Side-chain changes in a minibinder against a bacterial plasmid stabilization protein

The target is a bacterial protein, or possibly one domain of a protein, annotated as part of a plasmid stabilization system. Its binding site consists mainly of β-strands, with adjoining loops and the edge of a helix. The binder is a largely helical protein of 94 residues. All structures and binding changes described here come from computational modelling of the interface, and none is measured.

Target sequence: MKYQVKPIKPRLSEYLNRYNLFEKWEKAKNFLANDLSHPSLNFEKIILKSTVFYSFRIDKKYRGICVLNKGRMEIILFTNHYK

Starting binder sequence: GEEDYLDDEEVAKKYGLKVVELSNEEALFFIAEIIYQNLGKDILKELAKKNKKVVYELAKKLSPEEREEVEKIAESIGEEEFEALPEIFAKILQ

A model of the two together, with the target as the first chain:
């Protein structure tokens, strides 16, 4: 099964540019679209009460946070404040 | 063939995902990051309020989609946890 990664919002593109993460994001996006179990992603489920997110690795310092809905993936955040 | 999408339980099972609980502090970081990236310095005068109500007020300034995500996270956190909100914003601004 493949997930359709929705286009990221402008604020997220700005974040990637600010921290020079665009090329690393493109690699992660390819793994997200093709193989969620790829070791480089370290794809994990995150629970907060009844709310579910997923995290994935962009590099050692930065993670992406997303939600899944009916085969679509929406990136909600890039951050260096989540391990 | 089969249905093309999985619910969250099925996704974690199919891919053998590690399941982690989001801490209240991490949840506050999620909220603060989204708000700051949308609103920038416009949030400074609201930092003094240190409560859940300030998050809902700021969320009204976001797109409908992002407002919904922020409010959903905020509903999952105890009200007293929001006293740390100014400290969280300060870390993001570094």
């Amino acid at each position: 099964m493949k997930y359709q990664v929705k286009p990221i919002k402008p604020r997220l593109s700005e974040y990637l540019n600010r921290y020079n993460l665009f090329e690393k994001w493109e690699k992660a996006k390819n793994f997200l679209a093709n193989d969620l179990s790829h070791p480089s992603l370290n794809f994990e489920k995150i629970i907060l009460k009844s709310t579910v997110f997923y995290s994935f690795r962009i590099d050692k310092k930065y993670r992406g946070i997303c939600v899944l809905n009916k085969g679509r993936m929406e990136i909600i955040l890039f951050t260096n404040h989540y391990k | 063939g089969e249905e093309d999408y999985l619910d969250d339980e099925e996704v974690a099972k199919k891919y053998g995902l590690k399941v982690v609980e989001l801490s209240n502090e991490e949840a506050l970081f999620f909220i603060a990051e989204i708000i700051y990236q949308n609103l920038g310095k416009d949030i400074l005068k609201e930092l003094a309020k240190k409560n859940k109500k300030v998050v809902y007020e700021l969320a009204k300034k976001l797109s409908p989609e992002e407002r919904e995500e922020v409010e959903k996270i905020a509903e999952s956190i105890g009200e007293e946890e929001f006293e740390a909100l100014p400290e969280i914003f300060a870390k993001i601004l570094q």

In the starting design, the binder's first helix lies against target V52, Y54 and L68, and a short binder strand pairs with the target backbone at K45 and I47. The second helix runs across target L77, H81 and Y82, while the fifth reaches from target K9 to L48. Each mutant is made from the running best, initially this design, and compared with it.

With F to V at position 30, the binder is predicted to hold the target less firmly. F30, in the second helix, rests among target F53, I65, L77 and Y82, whereas valine only grazes L77. The short side chain probably leaves this hydrophobic hollow unfilled, and the change is discarded.

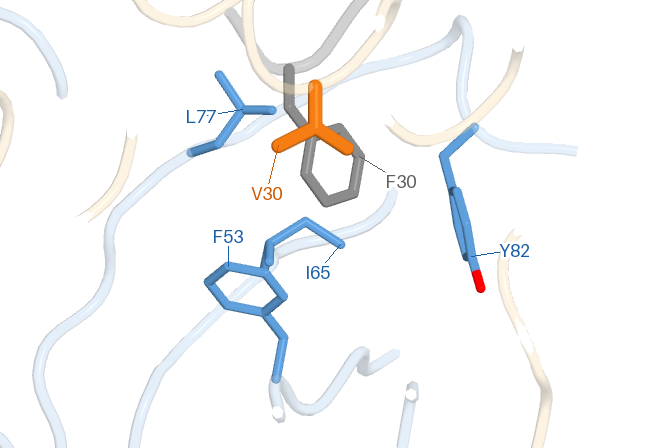
F to V at binder position 30, with the old side chain in gray, the new one in orange, and target F53, I65, L77 and Y82 in blue. Each close-up shows one of several predicted models, with close polar atoms joined by dashes; the text follows the consensus of the predictions, so the two can differ.

When the binder is modified by K to N at position 18, its predicted affinity rises. This loop residue, just before the binder's strand, keeps its backbone hydrogen bond to target K45 and its contact with target E44. Asparagine adds a hydrogen bond to E44, which may help, although one exposed bond is a tentative explanation. The mutant becomes the running best.

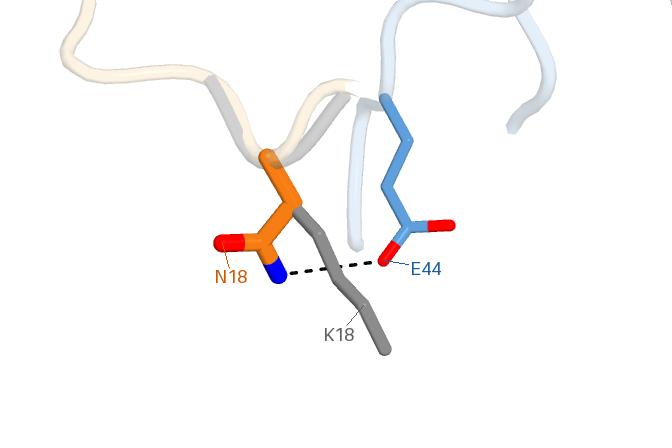
K to N at binder position 18, beside target E44.

The mutant combining F to L at position 29 and Q to F at position 37 has a far looser modelled grip. In the second helix, F29 lies against target H81, which leucine no longer steadily reaches. Q37 hydrogen-bonds to target R11 and the backbone of target F78; phenylalanine touches target R11, Y15 and L77 but can make neither bond. Binder E66 also loses its salt bridge to R11. The lost polar contacts are a plausible cause, but the changes are not separated, and both are dropped.

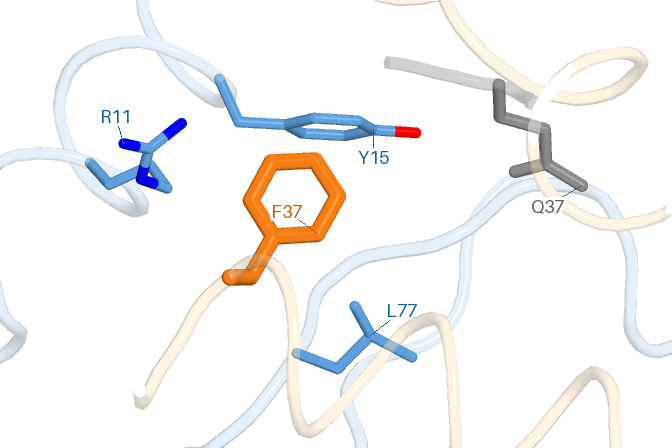
Q to F at binder position 37, near target R11, Y15 and L77, with the old binder laid onto the new pose.

E to A at position 26 weakens predicted affinity. Near the start of the second helix, E26 lies against target Y82, and alanine keeps that contact while also touching target K83. Elsewhere, binder V20 loses contact with target I46 and binder L22 with Y82, so the cost may come from a small rearrangement. Glutamate is retained.

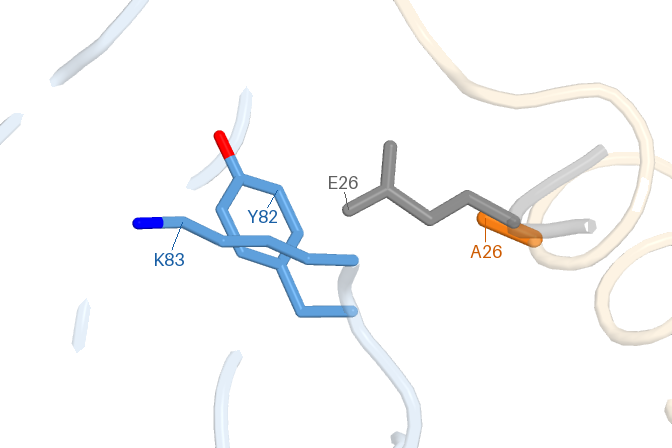
E to A at binder position 26, with target Y82 and K83.

The effect of V to T at position 20 is to lower computed affinity sharply. This strand residue keeps its backbone hydrogen bonds to target K45 and I47, but threonine loses valine's contact with target I46. The two side chains have nearly the same shape, which suggests that a hydroxyl is poorly tolerated where a methyl group meets a nonpolar surface. Valine stays.

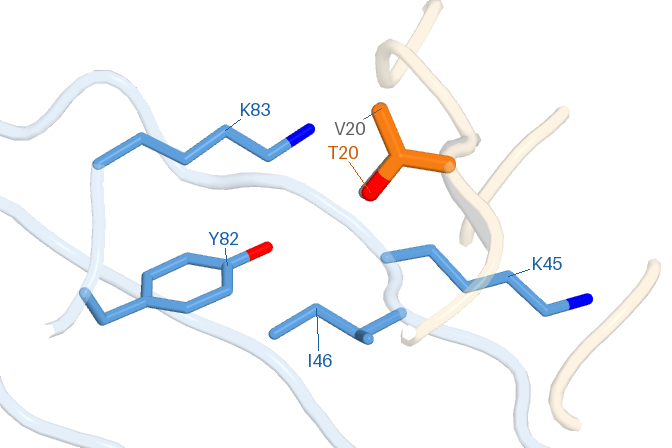
V to T at binder position 20, with target K45, I46, Y82 and K83.

With V to F at position 11 and E to L at position 69, the binder is expected to hold the target more firmly. In the first helix, V11 touches only target L68, whereas phenylalanine spreads across target Y3, L36, F43, Y54 and L68. In the fifth helix, leucine settles against target F53, V67 and I76, where glutamate makes only glancing contact. Both changes plausibly bury more hydrophobic surface, though their shares cannot be assigned. Both are carried into the new running best, in which binder N18 no longer hydrogen-bonds to target E44.

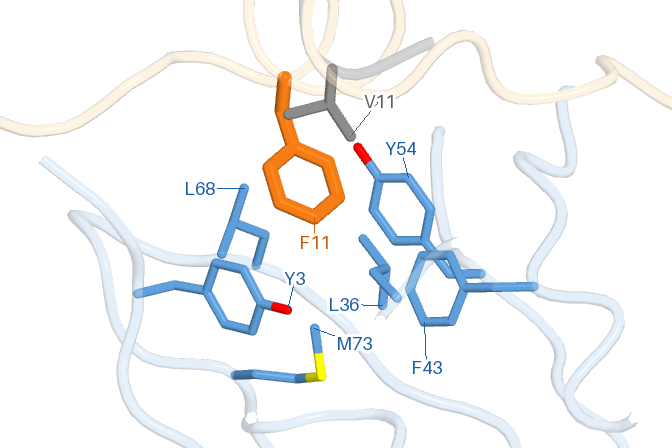
V to F at binder position 11, with target Y3, L36, F43, Y54, L68 and M73.

When E to D at position 33 is joined by L to M at position 85, predicted affinity holds about steady. E33, in the second helix, lies against target L77, T79 and H81 and hydrogen-bonds to T79. Aspartate packs less extensively, but keeps that bond and adds one to H81, perhaps an even exchange. Position 85, in the sixth helix, has no lasting target contact with either side chain. Neither change is adopted.

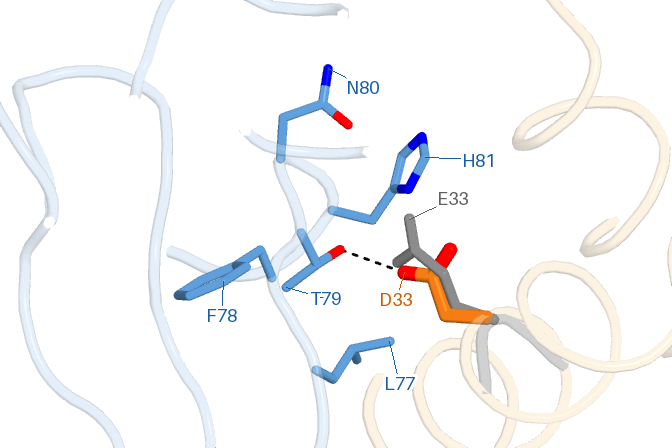
E to D at binder position 33, with target L77, F78, T79, N80 and H81.

The modelled grip of the mutant with L to A at position 22 is much looser. L22 follows the binder's strand and nestles against target I46, L48 and F53. Alanine preserves the backbone bond to target I47, but of those side chains it reaches only L48. The likely result is a cavity beside the strand pairing, and leucine is kept.

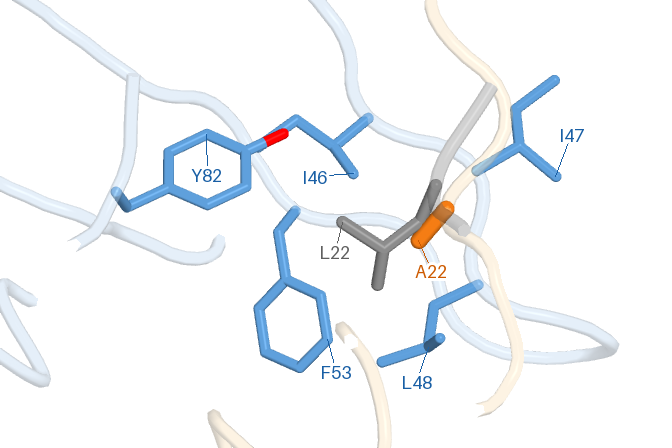
L to A at binder position 22, with target I46, I47, L48, F53 and Y82.

N to K at position 18, together with L to M at position 85, leaves predicted affinity essentially as it is. The restored lysine forms a salt bridge with target E44 and keeps the backbone bond to target K45, while M85 makes no steady target contact. The earlier advantage of asparagine thus appears to depend on the surrounding design. The running best stands.

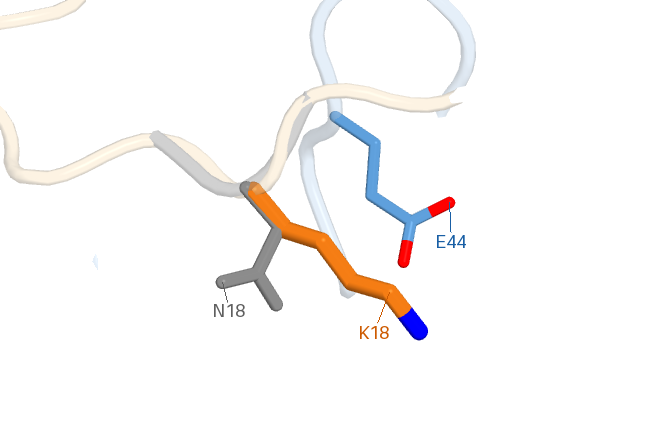
N to K at binder position 18, beside target E44.

The effect of E to H at position 33 is a steep drop in computed affinity. Histidine keeps the contacts with target L77, T79 and H81 and the hydrogen bond to T79, so the local contacts do not explain the drop. Binder E26 does lose target Y82, and binder S76 its bond to the backbone of target L48. Since aspartate is tolerated, negative charge may matter, or the ring may fit poorly. The change is rejected.

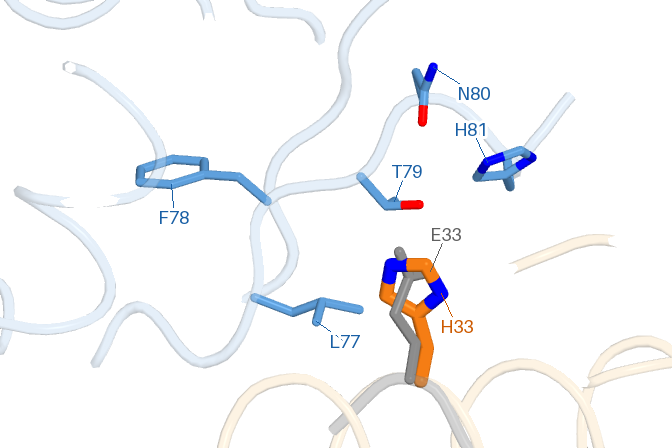
E to H at binder position 33, with target L77, F78, T79, N80 and H81.

With L to A at position 22 and E to D at position 33, the binder is predicted to hold the target far less firmly. A22 again loses target I46 and F53, while D33 keeps target L77 and the bond to T79. Alanine alone causes a large loss, so it is probably the main cause here too. The pair is discarded.

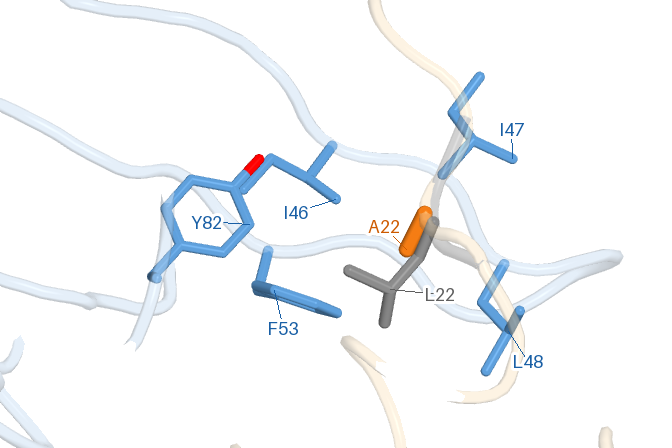
L to A at binder position 22, with target I46, I47, L48, F53 and Y82.

When N to K at position 18 is combined with I to V at position 92, modelled affinity scarcely moves. Lysine again makes a salt bridge to target E44, apparently without net benefit. Position 92, in the sixth helix, only brushes target H81 with either side chain. Neither change is taken forward.

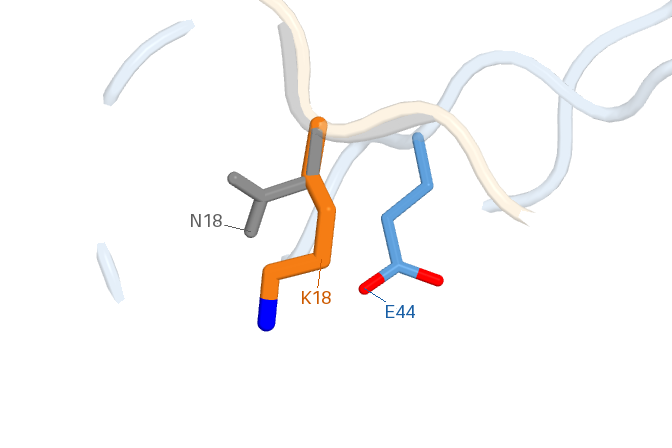
N to K at binder position 18, next to target E44.

The mutant with E to M at position 26 has a looser predicted grip. Methionine touches target Y82 as glutamate does, though binder E33 packs less against target T79 and binder S76 loses its bond to the backbone of target L48. Both alanine and methionine remove a negative charge near the target's C-terminal K83, which might account for their shared result, although no salt bridge is seen. Glutamate remains.

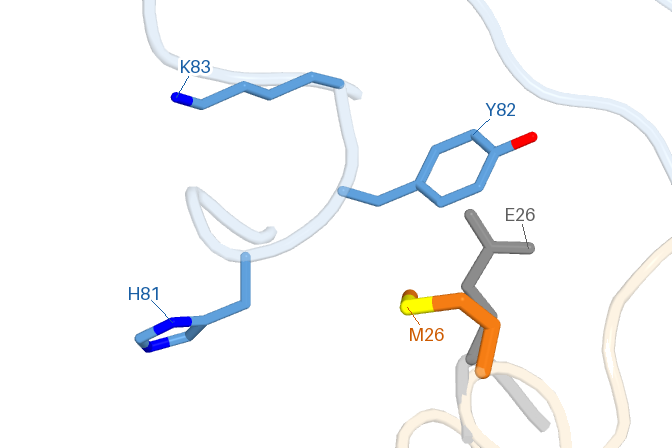
E to M at binder position 26, with target H81, Y82 and K83.

E to D at position 33, on its own, leaves expected affinity about the same. Aspartate touches target L77 and hydrogen-bonds to target T79 and H81, while binder E66 loses its salt bridge to target K9. Either acidic side chain appears to serve, and the running best is unchanged.

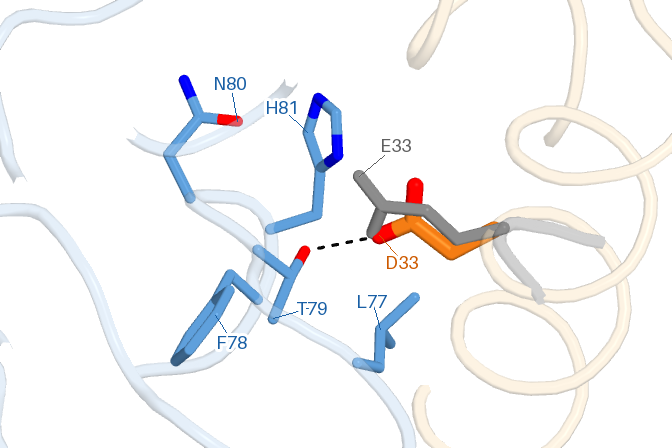
E to D at binder position 33, near target L77, F78, T79, N80 and H81.

The joint effect of F to T at position 29 and S to N at position 76 is to keep computed affinity roughly level. Threonine hardly reaches target H81, suggesting that the ring of F29 is dispensable. In the fifth helix, N76 keeps serine's packing against target L48 and K49 and its hydrogen bond to target T51, but lacks the other bonds to L48 and K49. Neither change is retained.

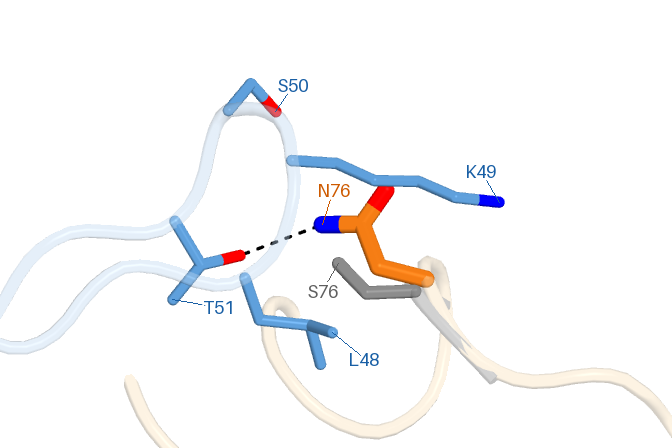
S to N at binder position 76, with target L48, K49, S50 and T51.

With D to Y at position 8 and L to W at position 22, the binder is predicted to hold the target much less firmly. D8, in the first helix, touches target V52 and hydrogen-bonds to target Y54. Tyrosine instead meets target Y3, L36 and L68, all partners of binder F11, which loses target Y3, F43 and Y54. W22 keeps target I46 and L48 but loses F53. Either bulky ring could be disrupting the fit, and both are rejected.

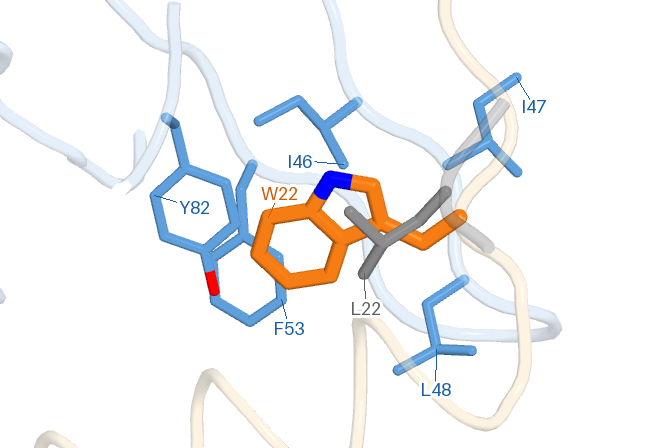
L to W at binder position 22, with target I46, I47, L48, F53 and Y82.

When the binder is modified only by S to N at position 76, its modelled affinity holds roughly steady. Asparagine stays against target L48 and K49 and hydrogen-bonds to target S50 and T51, which may offset the bonds lost with serine. Serine is kept.

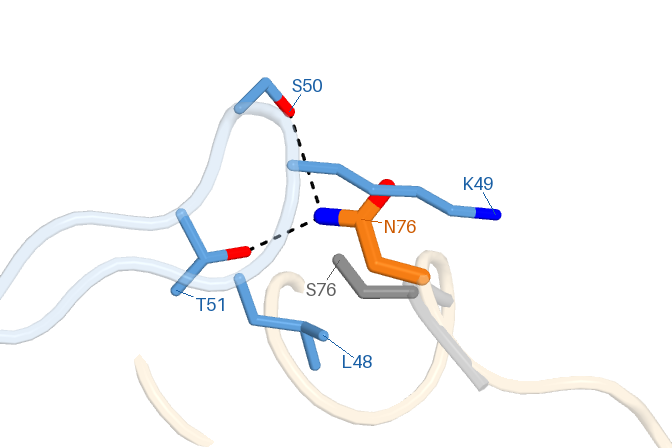
S to N at binder position 76, near target L48, K49, S50 and T51.

The mutant with D to L at position 8 and N to H at position 38 has a far looser predicted grip. L8 touches target Y54 and L68 but cannot hydrogen-bond to Y54, and binder F11 again loses target Y3 and F43. At the end of the second helix, N38 hydrogen-bonds to target R11; H38 bonds to R11 through the backbone, touches target L12 and bonds to the backbone of target I76. Both mutants lacking D8 disturb F11, hinting that aspartate positions the first helix, but neither isolates that change. The pair is dropped.

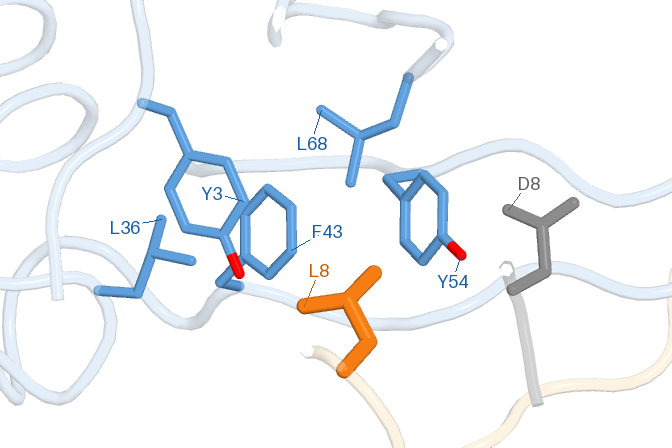
D to L at binder position 8, with target Y3, L36, F43, Y54 and L68 and the old binder laid onto the new pose.

The best design overall carries K to N at position 18, V to F at position 11 and E to L at position 69. It has a confidently modelled interface and is predicted to bind far better than the starting design.

Final binder sequence: GEEDYLDDEEFAKKYGLNVVELSNEEALFFIAEIIYQNLGKDILKELAKKNKKVVYELAKKLSPEERELVEKIAESIGEEEFEALPEIFAKILQ

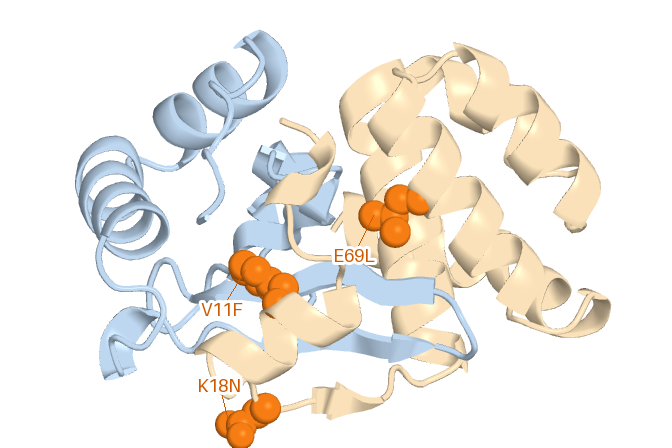
The whole final complex, with the target in pale blue, the binder in pale orange and the side chains that differ from the start as orange spheres.

For this target, the predictions favor a binder that pairs its strand with target K45 and I47 and fills the hydrophobic patches nearby. The clearest requirements are binder V20 in the strand, L22 against target I46, L48 and F53, and F30 among target F53, I65, L77 and Y82. Also favored, as a pair, are an aromatic ring at binder position 11, between target Y3, L36, F43, Y54 and L68, and leucine at position 69, over target F53, V67 and I76.

Around this core, the predictions favor glutamate at binder position 26 and either acidic residue at 33. Less certainly, they favor keeping the hydrogen bonds from binder D8 to target Y54 and from binder Q37 and N38 to target R11. Binder positions 18, 29, 76, 85 and 92 appear more accommodating. The changes to avoid are shrinking positions 22 or 30, making 20 polar, removing the acid at 26 or 33, and probably placing hydrophobic side chains at 8 or 37.